Substitutions in a minibinder for a plant bHLH protein

The target is a bHLH (basic helix-loop-helix) domain-containing protein from the flowering plant group Pentapetalae, and the sequence used here may be just one domain of it. The binding site is almost entirely helical, rich in leucine, isoleucine and valine, with polar and charged residues among them.

Target sequence: MSSRRSRSRQSGASAEITDAQITDLVSKLQQLIPELRARRSDKVSSAKVLQETCNYIKNLHREVDDLSDRLSELLANTDSNSAQAAIIRSLLM

The starting minibinder, 71 residues long: SNIMERLSEIRKILLQFAELVPDDEELSKLVREALEVFGPLIEDLENNPDANPEIIREYKKYYKEFEKIFQ

Here is the predicted structure of the unmutated complex.
């Protein structure tokens, strides 16, 4: 089987290993992204999972921007040397 | 810290994904787009005077690995 199928760029064993690795990575991404975790399905393509991963990261970036703006407002209304100001700065982590 | 750990793991998975699909233009493009989203986040953190420098260094390290894979 494998030696008969040693045609260039048509090795089934190599393609099967790569497909299994991709399936594993897709499954891991689905577990890390909350919207995908609840909707695990054989019908979700690798492209769709990657698109949703990109959307998730963009949404987190938007949330970081919103938090930074809100923390700046709080710092403007808070003593800059206080323990409260130090706690607020640590939230940017 | 849970979000930062999750982002770190997603980034590692995307880098592994990129190594597996170099001949698939659609998937390679999507992986690159997902990894590129981290660049603006790093830049925003650098411009924030209250940002934690250790976090910025971590993000820059992973972004550097992304650039090696795609250029």
């Amino acid at each position: 089987m494998s030696s008969r199928r040693s045609r260039s760029r048509q090795s089934g064993a190599s393609a099967e290993i790569t497909d299994a690795q991709i399936t594993d990575l897709v499954s891991k991404l689905q577990q890390l992204i909350p919207e995908l975790r609840a909707r695990r399905s054989d019908k979700v393509s690798s492209a769709k999972v990657l698109q949703e991963t990109c959307n998730y990261i963009k949404n987190l970036h938007r949330e970081v921007d919103d938090l930074s703006d809100r923390l700046s407002e709080l710092l403007a209304n808070t003593d800059s040397n206080s323990a409260q100001a130090a706690i607020i700065r640590s939230l940017l982590m | 810290s849970n979000i930062m750990e999750r982002l770190s793991e997603i980034r590692k998975i995307l880098l592994q994904f990129a190594e597996l699909v170099p001949d698939d233009e659609e998937l390679s493009k999507l992986v690159r787009e997902a990894l590129e989203v981290f660049g603006p986040l790093i830049e925003d953190l650098e411009n924030n005077p209250d940002a934690n420098p250790e976090i910025i260094r971590e993000y820059k390290k992973y972004y550097k690995e992304f650039e090696k894979i795609f250029q």

All structures and binding outcomes here are computational estimates, and none has been measured. Each design is made from, and compared with, the best so far, called the parent. Substitutions always refer to the binder.

What does the charge reversal D44->K do? The design is predicted to bind more weakly. In the binder's second helix, D44 hydrogen bonds to target H61 but lies near the negative charge of target D65. Lysine might seem a natural fit, yet the model finds no reliable placement for this design, so contacts cannot explain the loss.

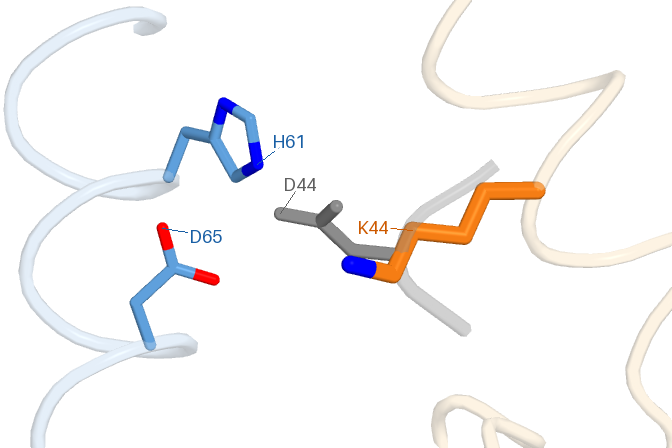
D44->K laid onto the parent's pose, with the old side chain gray, the new one orange, and target H61 and D65 blue. Here and below, any dashes link polar atoms that lie close in one sampled model; the text counts only contacts that most of the models share.

How about F17->M + D44->K + A51->V? Predicted binding is improved, and this becomes the parent. In the first helix, M17 keeps phenylalanine's contacts with target L25, V26 and L50 while giving up I22 and L29. K44 trades the hydrogen bond to target H61 for packing against V64 and a salt bridge to D65, and loop residue V51 grazes the target. Since lysine alone is unfavorable, its value appears to depend on its company, and no single substitution can take the credit.

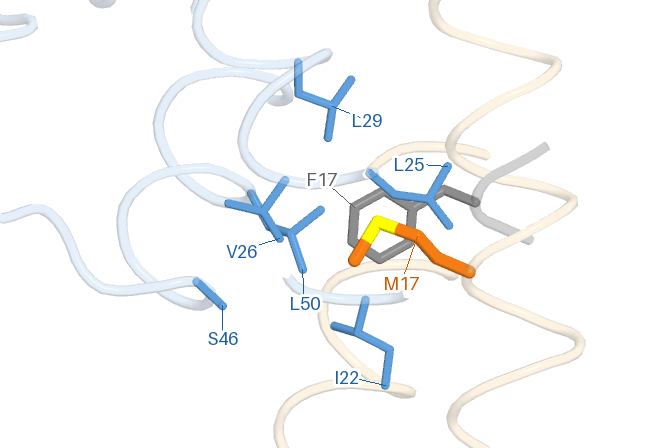
F17->M among target I22, L25, V26, L29, S46 and L50.

What follows from L20->F + E33->D + E67->F? The design is far less likely to bind, by the model. The parent's loop residue L20 rests against target T18, Q21 and I22, while its E33 and E67 make only glancing contact. A bulky ring may crowd the leucine's spot, but without a dependable structure that is a guess.

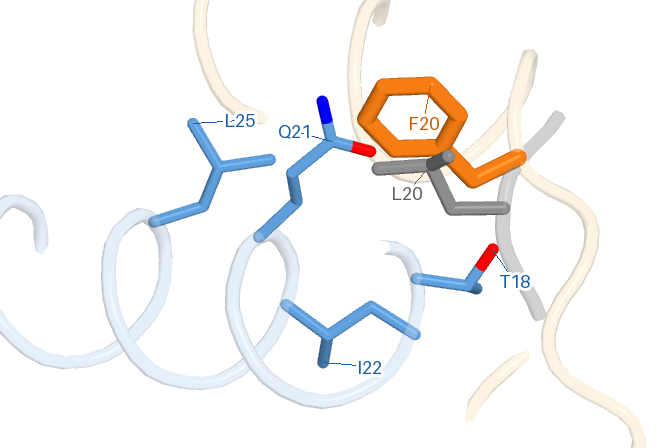
L20->F beside target T18, Q21, I22 and L25.

How does R6->I + F38->L + V51->I fare? It is computed to be strongly unfavorable, and its binding geometry is uncertain. In the parent's first helix, R6 lies against target L32 and Y56 and hydrogen bonds to the tyrosine, while F38 in the second helix meets target I57. Isoleucine cannot make that side-chain bond, which may be part of the cost.

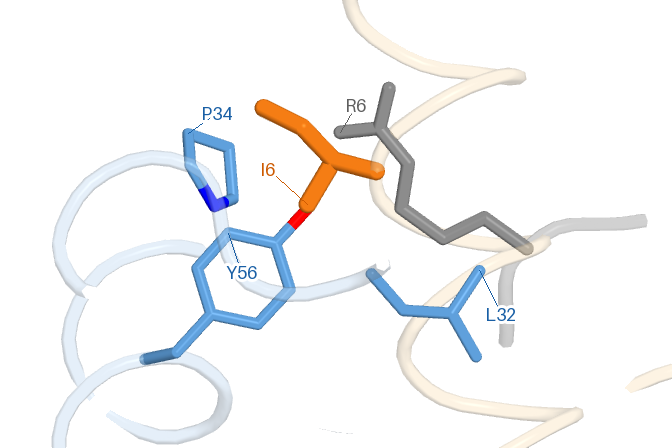
R6->I laid onto the parent's pose, near target L32, P34 and Y56.

And V21->S + K44->R + L45->Q? Predicted binding is greatly reduced, with no trustworthy model of the complex. Arginine keeps the positive charge, but two hydrophobic residues turn polar. Binder V21 had covered target I22, whereas L45 had no lasting target contact and might instead support the binder's own fold.

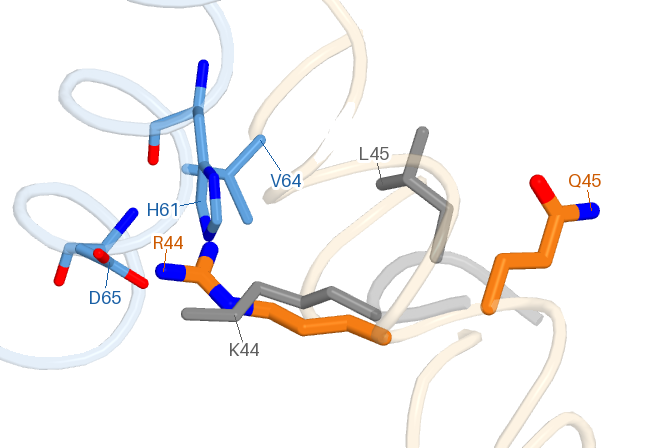
K44->R + L45->Q laid onto the parent's pose, near target H61, V64 and D65.

What does K44->R do alone? The design is inferior by the score. Arginine retains the salt bridge to target D65 but packs against that residue instead of V64, and binder I69 and F70 lose contacts with target Q84, T78 and I88. Side-chain shape seems to matter here as well as charge.

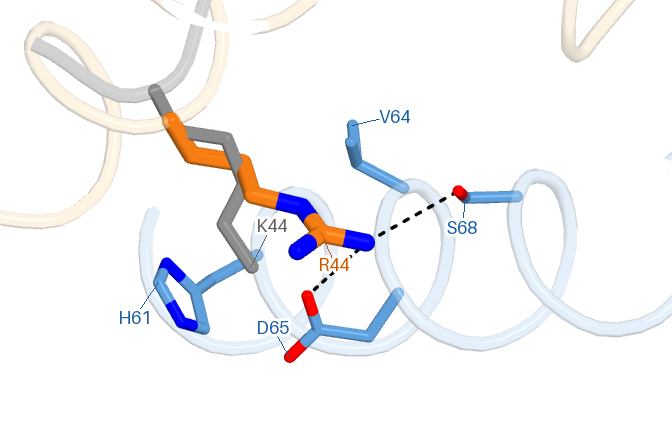
K44->R with target H61, V64, D65 and S68.

What happens with R6->V? The binder is predicted to bind much more weakly and cannot be placed with confidence. Short, branched valine has neither arginine's reach nor a side-chain donor for target Y56, suggesting that this position needs length, polarity or both.

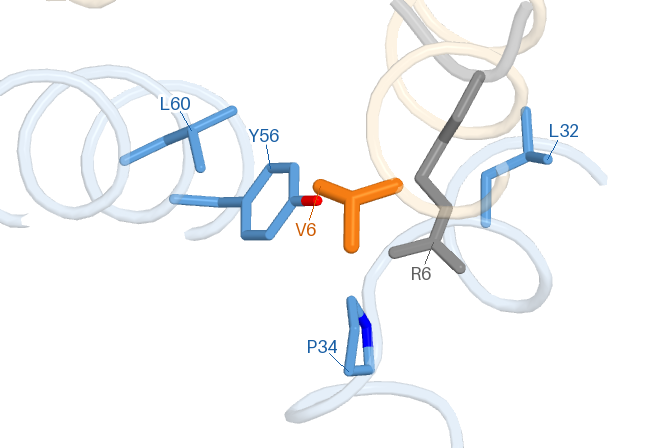
R6->V laid onto the parent's pose, near target L32, P34, Y56 and L60.

Does E33->L make a difference? Predicted binding falls sharply, and no clear binding arrangement emerges. E33, in the second helix, only brushes target C54, so its contacts do not account for so large an effect.

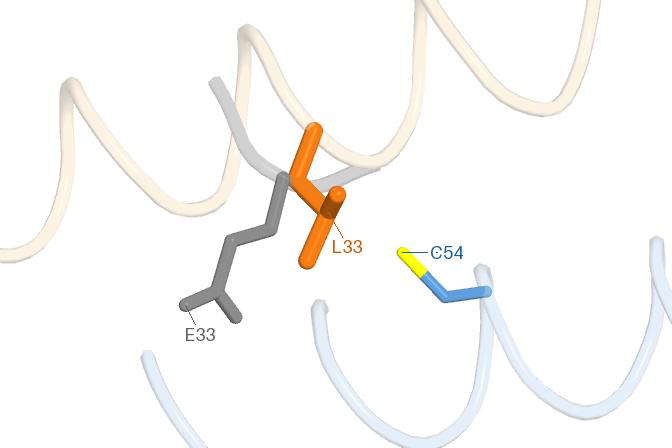
E33->L next to target C54.

What about N48->M? The design is predicted to bind more tightly and becomes the parent. N48, in the loop after the second helix, has no stable partner on the target, whereas methionine reaches target L91. A flexible hydrophobic side chain suits a leucine neighbor, and this plausibly outweighs the lost contact between binder I69 and target Q84.

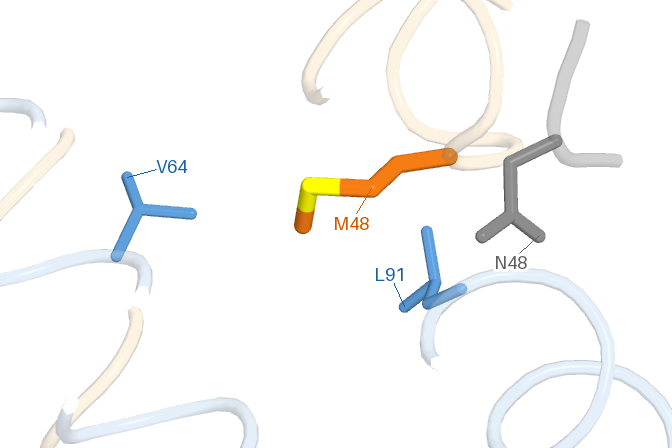
N48->M near target V64 and L91, with the old binder laid onto the new pose.

How does the isomer swap L27->I turn out? It is computed to be unfavorable. In the second helix, L27 touches target S46 and L50. Isoleucine keeps only L50, and binder M17 also parts from target V26. Branching closer to the backbone probably fits this surface less well.

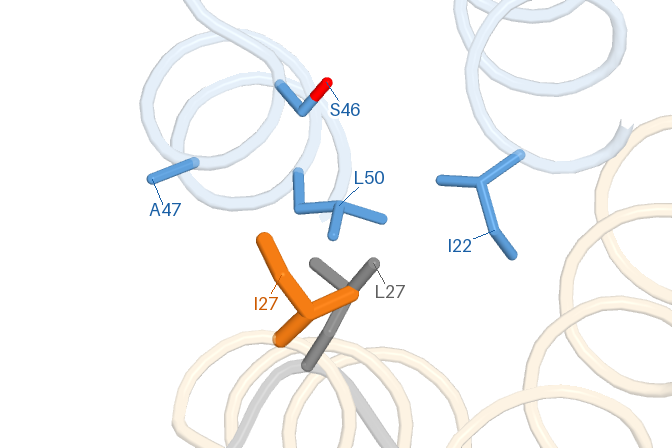
L27->I with target I22, S46, A47 and L50.

What comes of I10->L + V21->I + E65->S? This design is far inferior by the score. In the first helix, L10 keeps target L32 and Y56 but exchanges L29 for I33. Binder I21 still meets target I22, and position 65 stays out of the interface. The binder shifts, gaining a salt bridge from its E33 to target K58 but losing packing against target V26, I57 and L60, apparently a poor trade.

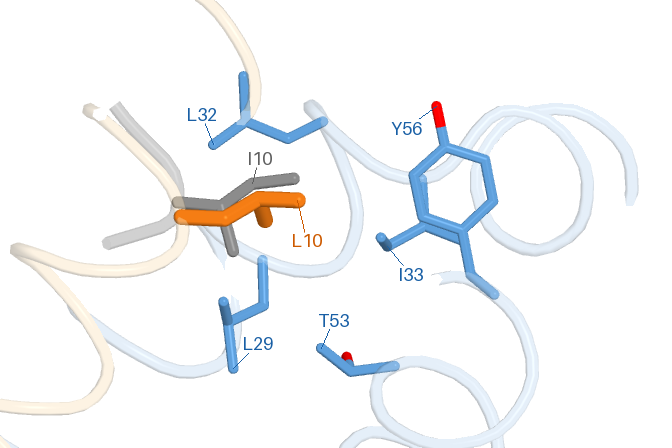
I10->L among target L29, L32, I33, T53 and Y56.

What is the effect of R11->A? Predicted binding is greatly improved, making this the parent. Neither side chain at this first-helix position holds a contact with the target. Instead the binder repositions: its N2 now lies against target L92 and M93 and hydrogen bonds to the M93 backbone, while some packing against target L29 and L32 is lost. The effect looks indirect, perhaps because alanine favors the helix or lets it settle differently.

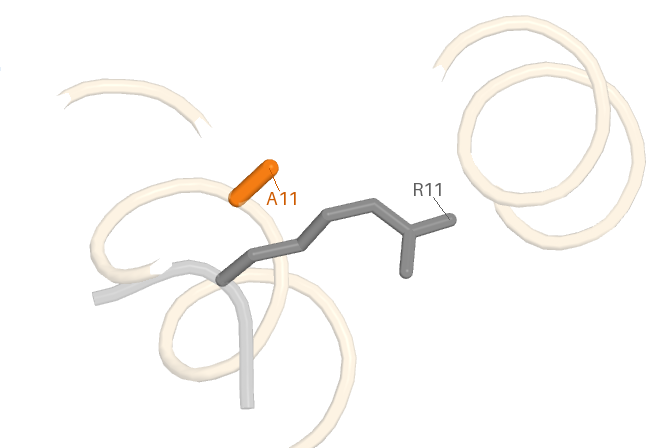
R11->A, with no target residue close enough to be drawn.

How does L7->H compare? The model makes it much less likely to bind. L7, in the first helix, sits against target I57 and L60, and histidine keeps only L60. The salt bridge from binder K44 to target D69 also disappears. A polar ring is probably a poor match for this aliphatic patch.

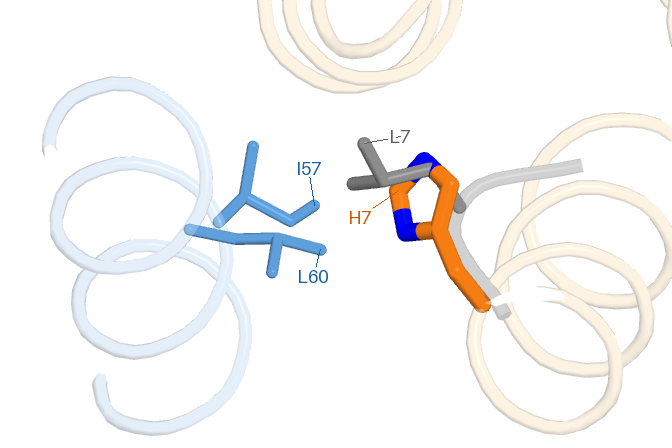
L7->H facing target I57 and L60.

What does E33->Q change? Predicted binding is essentially unchanged, and the parent stays. Glutamine skims target C54 just as glutamate does, and binder V51 picks up target M93. Given the earlier result with leucine, on a different parent, polarity may matter more here than charge.

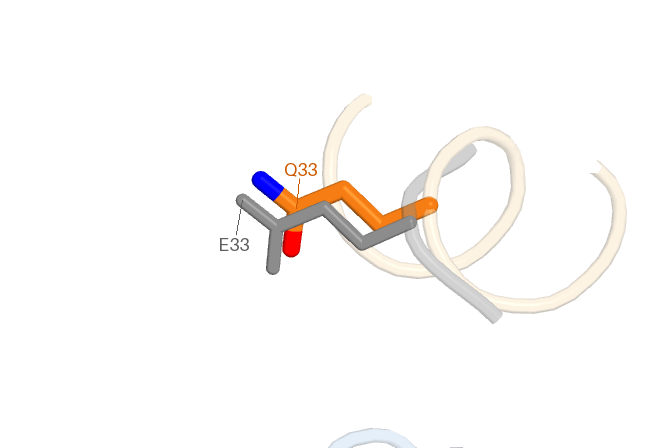
E33->Q, with no target residue near enough to show.

Where does I3->L + M17->F + F38->L lead? It is predicted to bind far more weakly. The parent's I3 nestles against target L60, E63, L91 and L92, with a backbone hydrogen bond to L91, and leucine keeps only L60 and L92. Binder F17 touches more of the target than methionine did, and L38 still meets target I57. However, the binder moves, and its N2 and M4 lose hydrogen bonds to the target's C-terminal backbone. Wider packing at position 17 seemingly cannot make up for that loosened end.

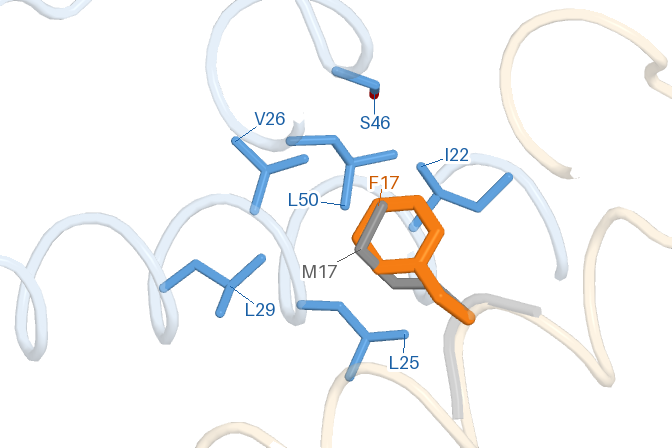
M17->F among target I22, L25, V26, L29, S46 and L50.

And I13->L + L27->I + I55->F? Predicted binding is reduced. In the first helix, L13 keeps target K28 and L29 but loses L25. I27 preserves leucine's partners this time, while F55 in the third helix gives up a faint contact with target M93. The loss at position 13 may contribute, though L27->I was unfavorable by itself earlier.

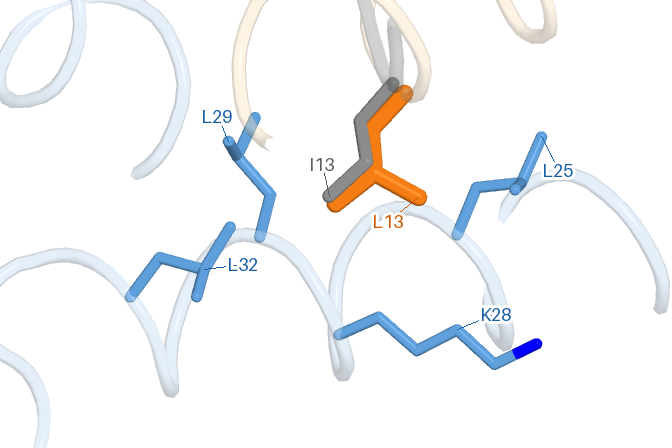
I13->L with target L25, K28, L29 and L32.

What of R6->E + V31->Y + V37->L? The combination is computed to be highly unfavorable. Local contacts do little to explain it: E6 still hydrogen bonds to target Y56, Y31 still meets target L50, and L37 adds target C54 and H61 to I57 and K58. A shift of the whole binder may be responsible, since its L7 and I10 leave target I57 and its A34 leaves target C54.

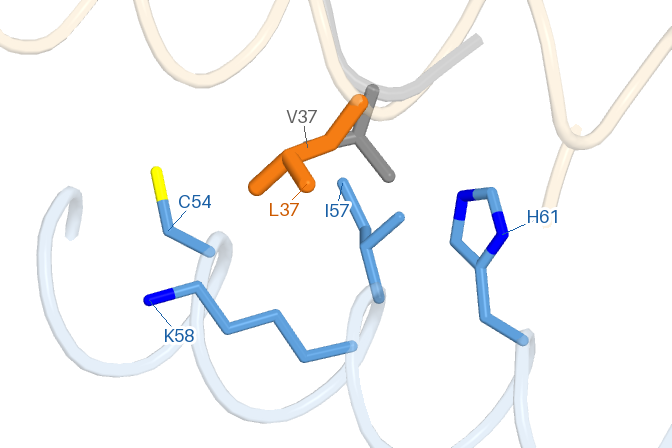
V37->L beside target C54, I57, K58 and H61.

What happens with L7->W? The design is predicted to bind much more weakly. Tryptophan loses leucine's hold on target I57 and L60 and finds no steady replacement, and binder K44 loses its salt bridge to target D69. Together with the histidine result, this suggests that the patch prefers an aliphatic side chain to a ring.

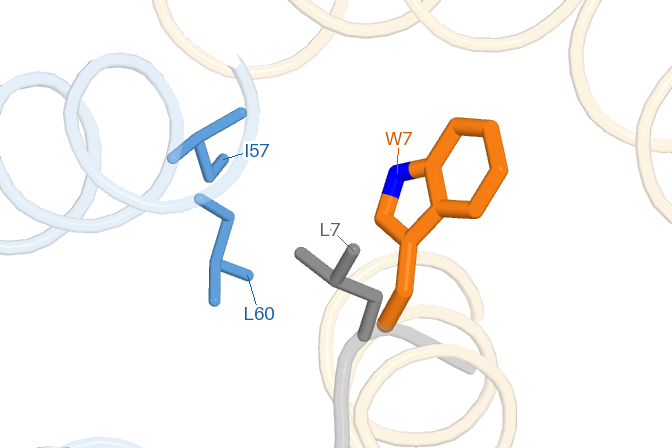
L7->W near target I57 and L60.

The best design overall carries R11->A + F17->M + D44->K + N48->M + A51->V. It is predicted to bind far more tightly than the starting binder, with a confidently modelled interface.

Final sequence: SNIMERLSEIAKILLQMAELVPDDEELSKLVREALEVFGPLIEKLENMPDVNPEIIREYKKYYKEFEKIFQ

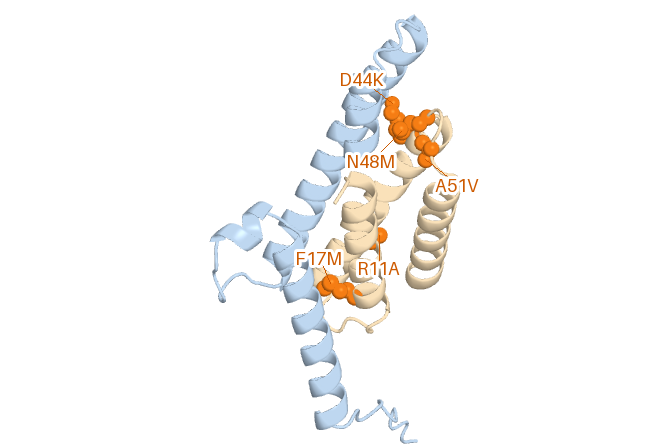
The final complex, with the target pale blue, the binder pale orange and the substituted side chains as orange spheres.

For this target, the predictions favor a long, mostly aliphatic binder face. Binder I13, M17, L20 and L27 cover the region around target I22, L25, L29 and L50, while binder L7, I10, V37 and F38 gather around target I57. Binder N2, I3 and M4 hold the target's C-terminus through packing and hydrogen bonds to its backbone. Among polar positions, the model favors arginine at 6 for target Y56, glutamate or glutamine at 33, and lysine at 44 for target D65 and D69, though that lysine was accepted only alongside M17 and V51. It also prefers alanine to arginine at 11, outside the interface, and methionine at 48, which ends up against target S68.

The predictions argue against rings at binder position 7, branched hydrophobic residues at 6 and leucine at 33. Even swaps between leucine and isoleucine deserve caution, and extra contacts at one position are a poor guide when the binder shifts and loses its grip elsewhere.